# Mutating a nanobody against an AcrR family regulator

Target, an AcrR family transcriptional regulator from Frigoribacterium faeni: MARWRSDTRERLQAAALHLYLSRGYDETTAADIAEAAEVTERTFFRHFADKREVLFDGREFLTTAFVDRVASAPSDAEPLAIIASALDGAAAFFAPERREWSRSRQRIIDANPALQERELLKLAGLAVEIAEALRTRGVEEPAATLSAQSCLTVFGVAFAAWVADGETRPFGDIARATLHELTRVTAGPDAR

Starting nanobody, numbered sequentially along the chain: QVQLVESGGGSVQAGGSLRLSCVASGDTFLIFAMGWFRQAPGKEREGVAALDRLFGRTYYADSVKGRFTVSLDNAKNTVYLQMNSLKPEDTALYYCAASLLPHKKPLDTKGYDYWGQGTQVTVSA

A model of the two together, with the target as the first chain:
């Protein structure tokens, strides 16, 4: 049974998404979102610090997914294997039922330069956290930073493909294929 | 602007199965939820099953739980209603509906903004 009170955060997210897509992000207020979700503005602010944070909710879970996989990788794992494990960890966050939310979110971000800047800043912070986790495991610089940046590059390319119109492959499959392609692109002349 | 077209209705004997389809077109990215409703002759239109597009939650009328399954193919913008173990009382005109905003009762007609023309399901004894 659906329990409407336990769904308040989801109703706020859905209302915000609808208003941002139909009316525009800049034209939508927290009060508008609260009204469309049939709650008070005070209730909105119990869930989100501001209207922007609706689009960036759950960032800490994504960071945790990457960092935990880096931290728990076998002690003898090479950085490439650690990155693959981290991307697999992120795949749980991007289950098939999350794809439509992600598509709608990305459409809004792509239409708003300020939101694009916020997205990029958040991703840069994630790369810092991954590099820190790698250093804690004993991966030296510059390999730790390069590995973290490579992980985010693969993530970004895989995510863009995952939300593209008509795409049906699971995120994990796309991410693995993308990581493989990175190794091909970066291979030296003798790699064949 | 959202358009909904149902198909898959027909006649079947009690105990049989049918699969209804509803293709959405237009501004489909704005759809929050899709639902199936039915109206038997002389009765009010009633909710059968619904699915929210963003979070994947499903809802069923008590009279169809365990027999009917709603599902969504986002690539085809198509919602399905698999109807198994059909009974004569399932005979009705079946409508697809779409809701743009979250609402409190997924099986209430008042929460839906767009409607299809309906497809007839007839279940003989």

All structures and outcomes here are predictions from a structural model, unverified by experiment.

## CDR1

Q: The binder's L30 rests against the target's L21 and S22. Is the L30F candidate predicted to bind worse than the reference, the best design so far?

A: Yes, worse. The model cannot place it reliably on the target, perhaps because a rigid ring is too bulky for this spot. L30 stays.

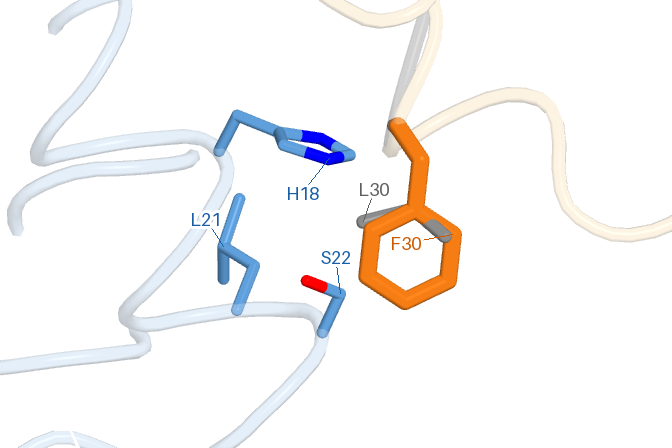
L30F near target H18, L21 and S22, with the old side chain gray, the new one orange and target residues blue. Here and below, any dashes link polar atoms that lie close in one sampled model; some don't hold up in repeat predictions, and the text doesn't count them.

Q: The binder's F32 covers the target's A14. Would swapping the reference for the F32E candidate improve predicted binding?

A: No, it is a setback, with no dependable binding arrangement. A charge is probably costly against alanine's nonpolar methyl group. F32 stays.

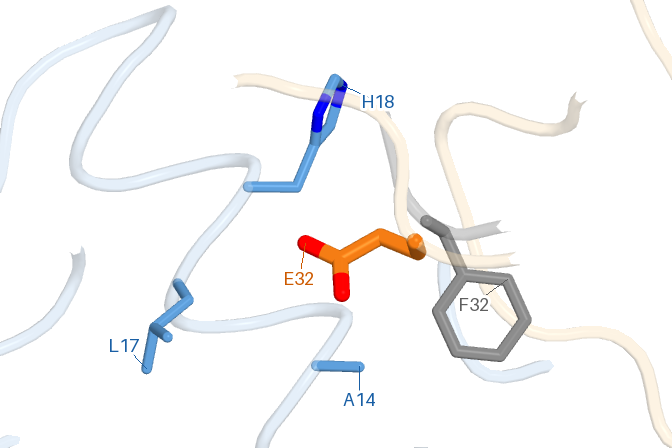
F32E near target A14, L17 and H18.

Q: The binder's F29 lies against the target's L21 and R107. Could you tell me whether F29I is likely to hurt the interaction?

A: No, it should help, and this candidate becomes the reference. I29 touches the same two residues, so the smaller, branched side chain may simply fit better. Elsewhere, binder Y59 gains contact with target R3, while binder L100 loses its backbone hydrogen bond to target H18.

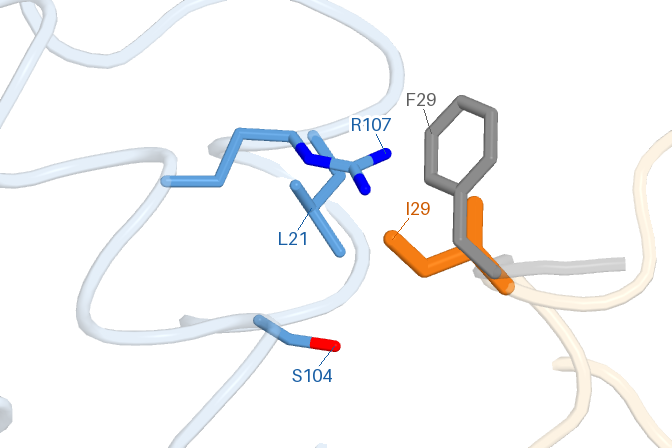
F29I near target L21, S104 and R107.

## CDR3

Q: I'm considering L100Y, where the binder's leucine leans on the target's H18. Is this candidate predicted to bind better or worse than the reference?

A: Neither, it is about the same. Tyrosine also leans on H18, suggesting that either large side chain can supply this contact. L100 stays.

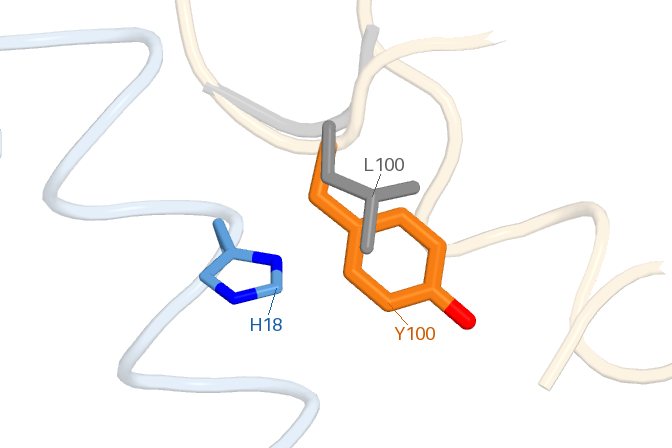
L100Y near target H18.

Q: Binder L101 touches target H18 and A36, and binder P102 sits against target R11, A14 and A15. Binder K104 forms a backbone-to-backbone hydrogen bond with target W4 and lies near the like-charged R11. Weaker or stronger in the model: the binder with L101S, P102G and K104H?

A: Far weaker, with no reliable placement, so none is kept. Shrinking two nonpolar side chains and loosening the loop could explain it, but this candidate cannot single out one mutation.

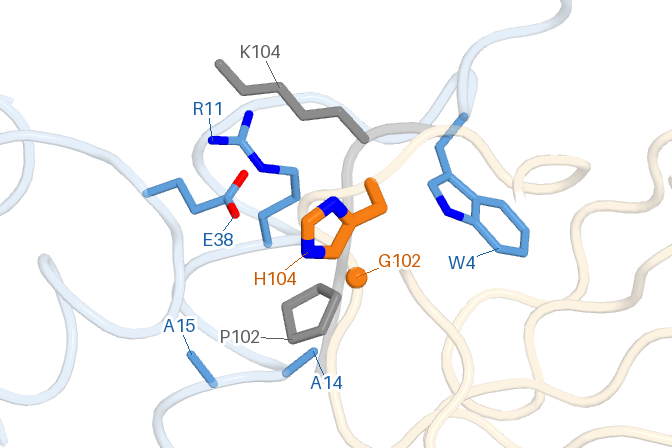
K104H and P102G, overlaid on the reference's position, near target W4, R11, A14, A15 and E38.

Q: Assume P102K alone replaces the binder proline that meets the target's R11, A14 and A15. Is binding predicted to drop?

A: Yes, sharply, and the model finds no convincing complex. Proline probably both shapes the loop and fits compactly against the alanines. Lysine gives that up and brings a positive charge toward R11. P102 stays.

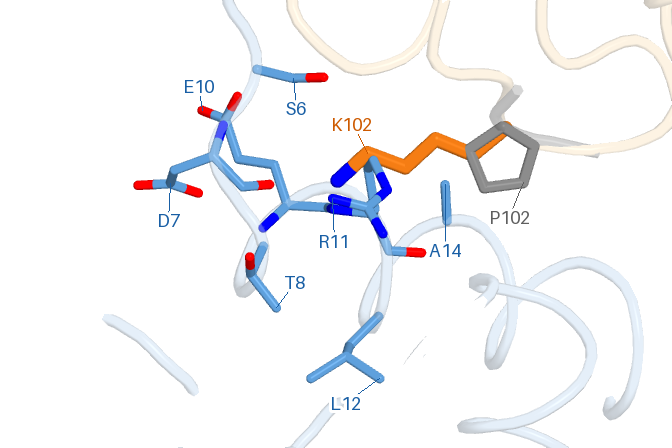
P102K, overlaid on the reference's position, near target residues including R11 and A14.

## CDR2 and the target's E10

Q: The binder's R57 forms a salt bridge with the target's E10 and a hydrogen bond to the backbone of target R5. Is the R57K candidate predicted to bind worse than the reference?

A: No, better, and it becomes the reference. K57 keeps the salt bridge but loses the hydrogen bond. Positive charge seems to be what this acidic spot needs, though the contacts do not explain lysine's advantage.

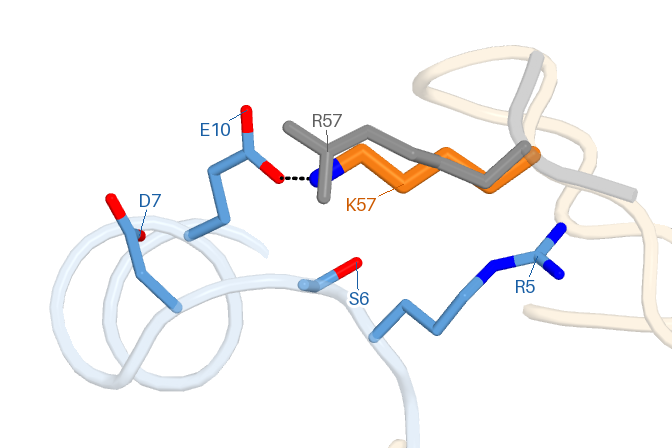
R57K near target R5, S6, D7 and E10.

## Loop positions off the contact surface

Q: Neither T28 in the binder's CDR1 nor G111 in its CDR3 makes lasting contact with the target. Would a candidate with T28V and G111N improve on the reference in the model?

A: Yes, it is an improvement, and both are carried forward. Neither new residue holds onto the target, but binder H103 and K104 gain hydrogen bonds to target E38, while binder Y59 loses contact with target W4. The effect may be indirect, through loop shape, and cannot be assigned to either mutation.

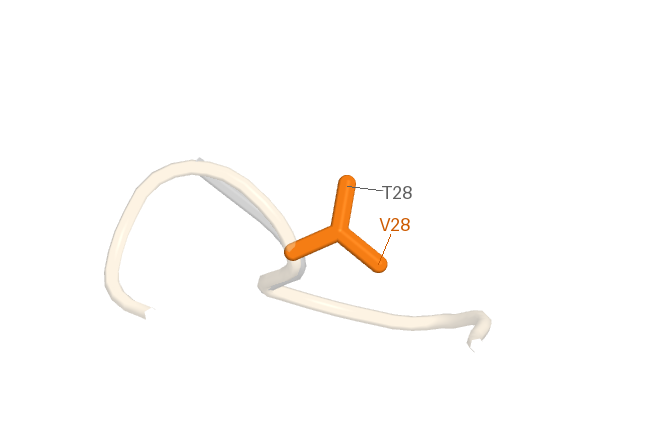
T28V, with no target residue close enough to draw.

## CDR2 and the target's E100

Q: The binder's L54 nestles among the target's A14, L17, E100 and W101. Is L54Y likely to hurt the interaction?

A: No, the interaction probably stays the same, so the reference is unchanged. Y54 keeps all these contacts and adds a hydrogen bond to target S104. The site appears to have room for a ring, though the extra bond brings no clear gain.

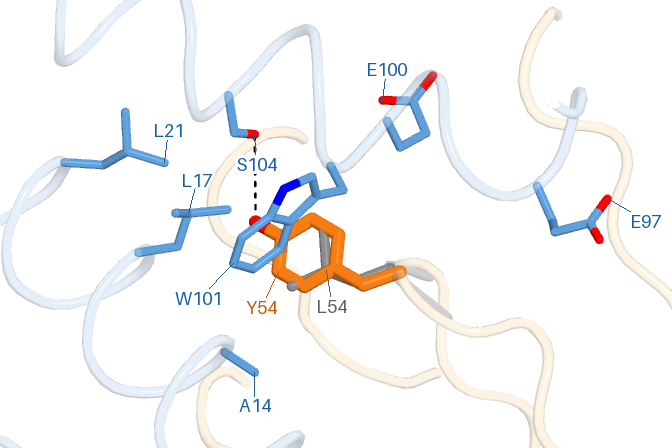
L54Y near target residues including A14, L17, E100, W101 and S104.

Q: Binder R53 forms a salt bridge with target E100, and binder F55 lies against target E10 and W101. If I order a candidate with R53Q and F55M, should I expect better or worse binding?

A: Much worse, and the model cannot settle on a placement. Losing the charge pair, the aromatic surface or both could be responsible. Neither mutation is kept.

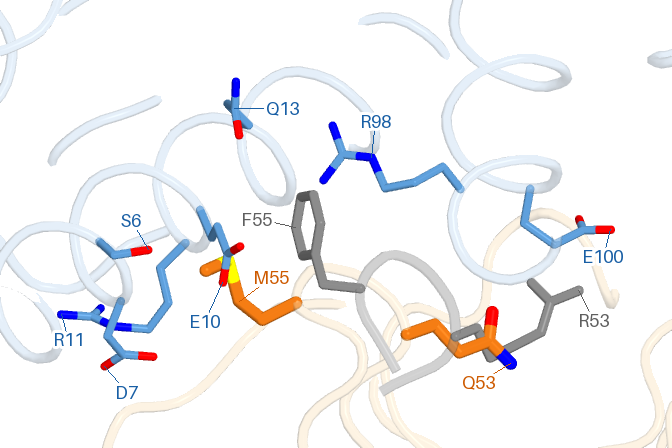
F55M and R53Q, overlaid on the reference's position, near target residues including E10 and E100.

Q: The binder's G56 has no stable contact with the target. Weaker or stronger, as predicted: the binder with G56A?

A: Neither. The added methyl group reaches target E97, but so small a contact probably contributes little. The reference keeps G56.

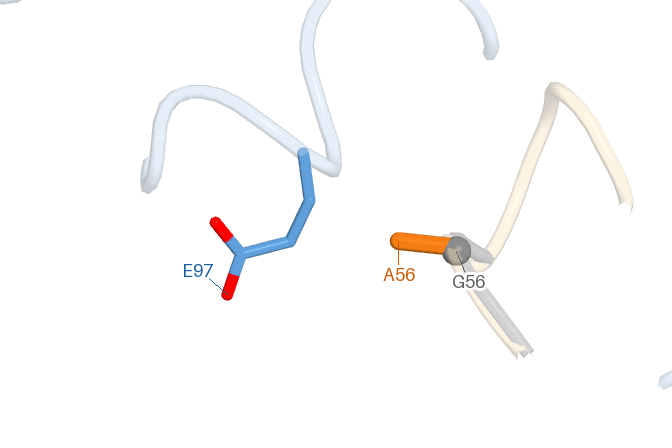
G56A near target E97.

## CDR3 and its CDR2 neighbors

Q: Suppose L101T alone replaces the binder leucine that touches the target's H18 and A36. Is binding predicted to drop?

A: Yes, steeply, with no trustworthy bound arrangement. Like the earlier serine, threonine is shorter and more polar, and probably cannot span those two residues. L101 stays.

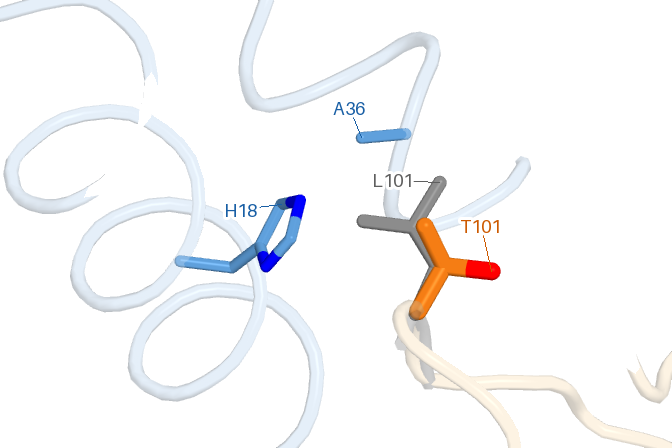
L101T, overlaid on the reference's position, near target H18 and A36.

Q: Binder L54 meets target A14, L17, E100 and W101, while binder G56 and P106 have no steady partner in the reference. Is a candidate with L54Y, G56A and P106M predicted to bind worse?

A: No, better, and all three enter the reference. Y54 keeps leucine's contacts and both touches and hydrogen-bonds to target S104. A56 only grazes target E97, and M106 makes no lasting contact.

L54Y and G56A each made little difference alone, so the gain may come from P106M altering CDR3 or from the combination. Without P106M tried alone, the two explanations cannot be separated.

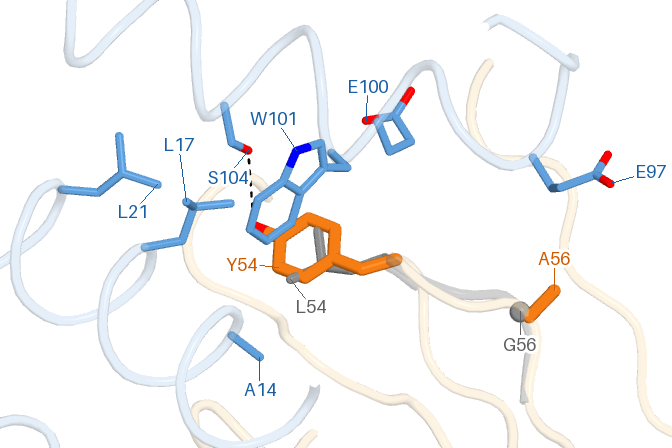
L54Y and G56A near target residues including L17, E97, W101 and S104.

## CDR1 and the target's H18

Q: The binder's L30 rests on target L21 and S22, and its backbone hydrogen-bonds to target H18. Would switching to the L30G candidate improve predicted binding?

A: No, it is a large setback, so L30 stays. G30 merely brushes H18. Binder I29 also loses target L21 and binder Y54 loses target S104, although binder K104 gains contact with target E38. Since phenylalanine also fared worse, a mid-sized nonpolar side chain probably anchors this region best.

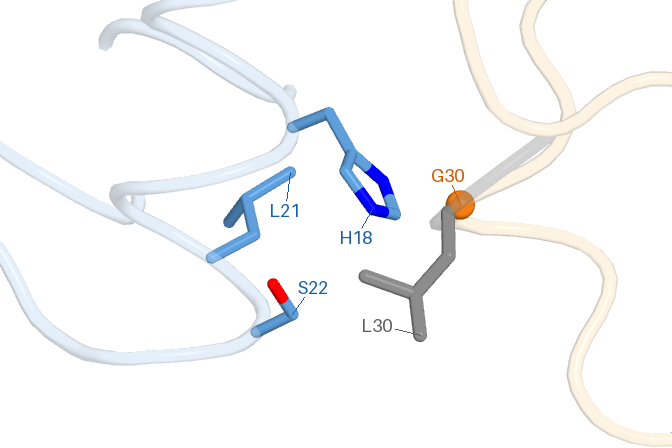
L30G near target H18, L21 and S22.

## The flank of CDR3

Q: The binder's T109 has no persistent contact with the target. Could you say whether T109P is likely to hurt the interaction?

A: No, it probably stays about the same. P109 also makes no steady contact, and the loop seems to tolerate its rigidity. T109 stays.

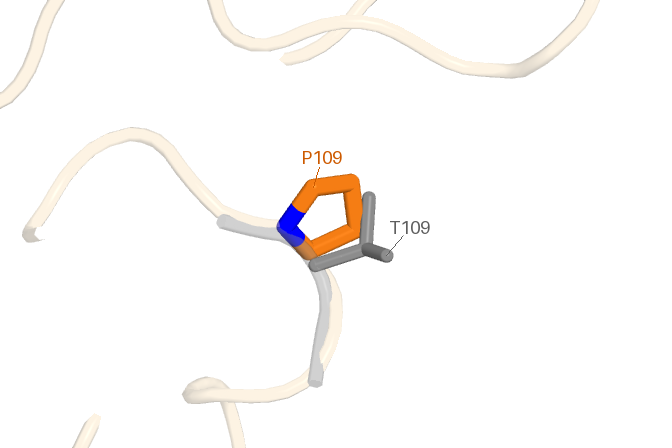
T109P, with no target residue close enough to draw.

## What the predictions favor

The best design carries T28V, F29I, L54Y, G56A, R57K, P106M and G111N. It is predicted to bind far better than the starting nanobody, with moderate confidence in the modelled interface.

Its sequence: QVQLVESGGGSVQAGGSLRLSCVASGDVILIFAMGWFRQAPGKEREGVAALDRYFAKTYYADSVKGRFTVSLDNAKNTVYLQMNSLKPEDTALYYCAASLLPHKKMLDTKNYDYWGQGTQVTVSA

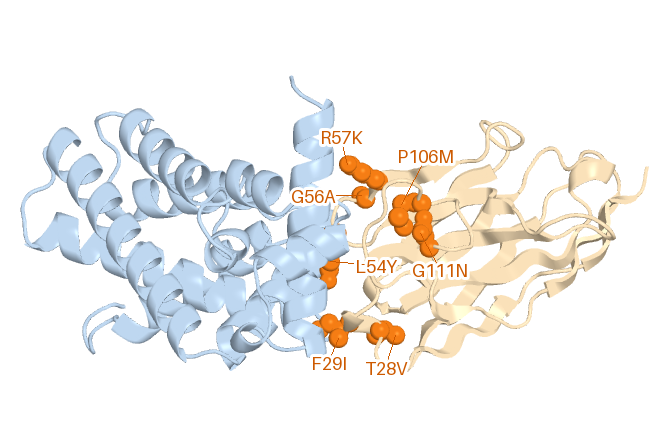
The whole final complex, with the target pale blue, the binder pale orange and side chains that differ from the start as orange spheres.

The predictions favor close-fitting nonpolar side chains along the target's helical surface from A14 to S22. On the binder, that means isoleucine at 29 and leucine at 30 against target L21, phenylalanine at 32 and proline at 102 against target A14, and leucine at 101 across target H18 and A36. Binder positions 54 and 100 are more forgiving, each accepting leucine or tyrosine.

Around this core, the favored design pairs binder K57 with target D7 and E10, and binder R53 with target E100, though R53 was only changed together with F55, which covers target E10 and W101. Binder H103 and the backbone of K104 hydrogen-bond to target E38. Loop positions without direct contact are also worth varying, as they feature in combinations predicted to help.

The model argues against glutamate at binder position 32, lysine at 102, a short polar side chain at 101, glycine or phenylalanine at 30, and replacing R53 and F55 together.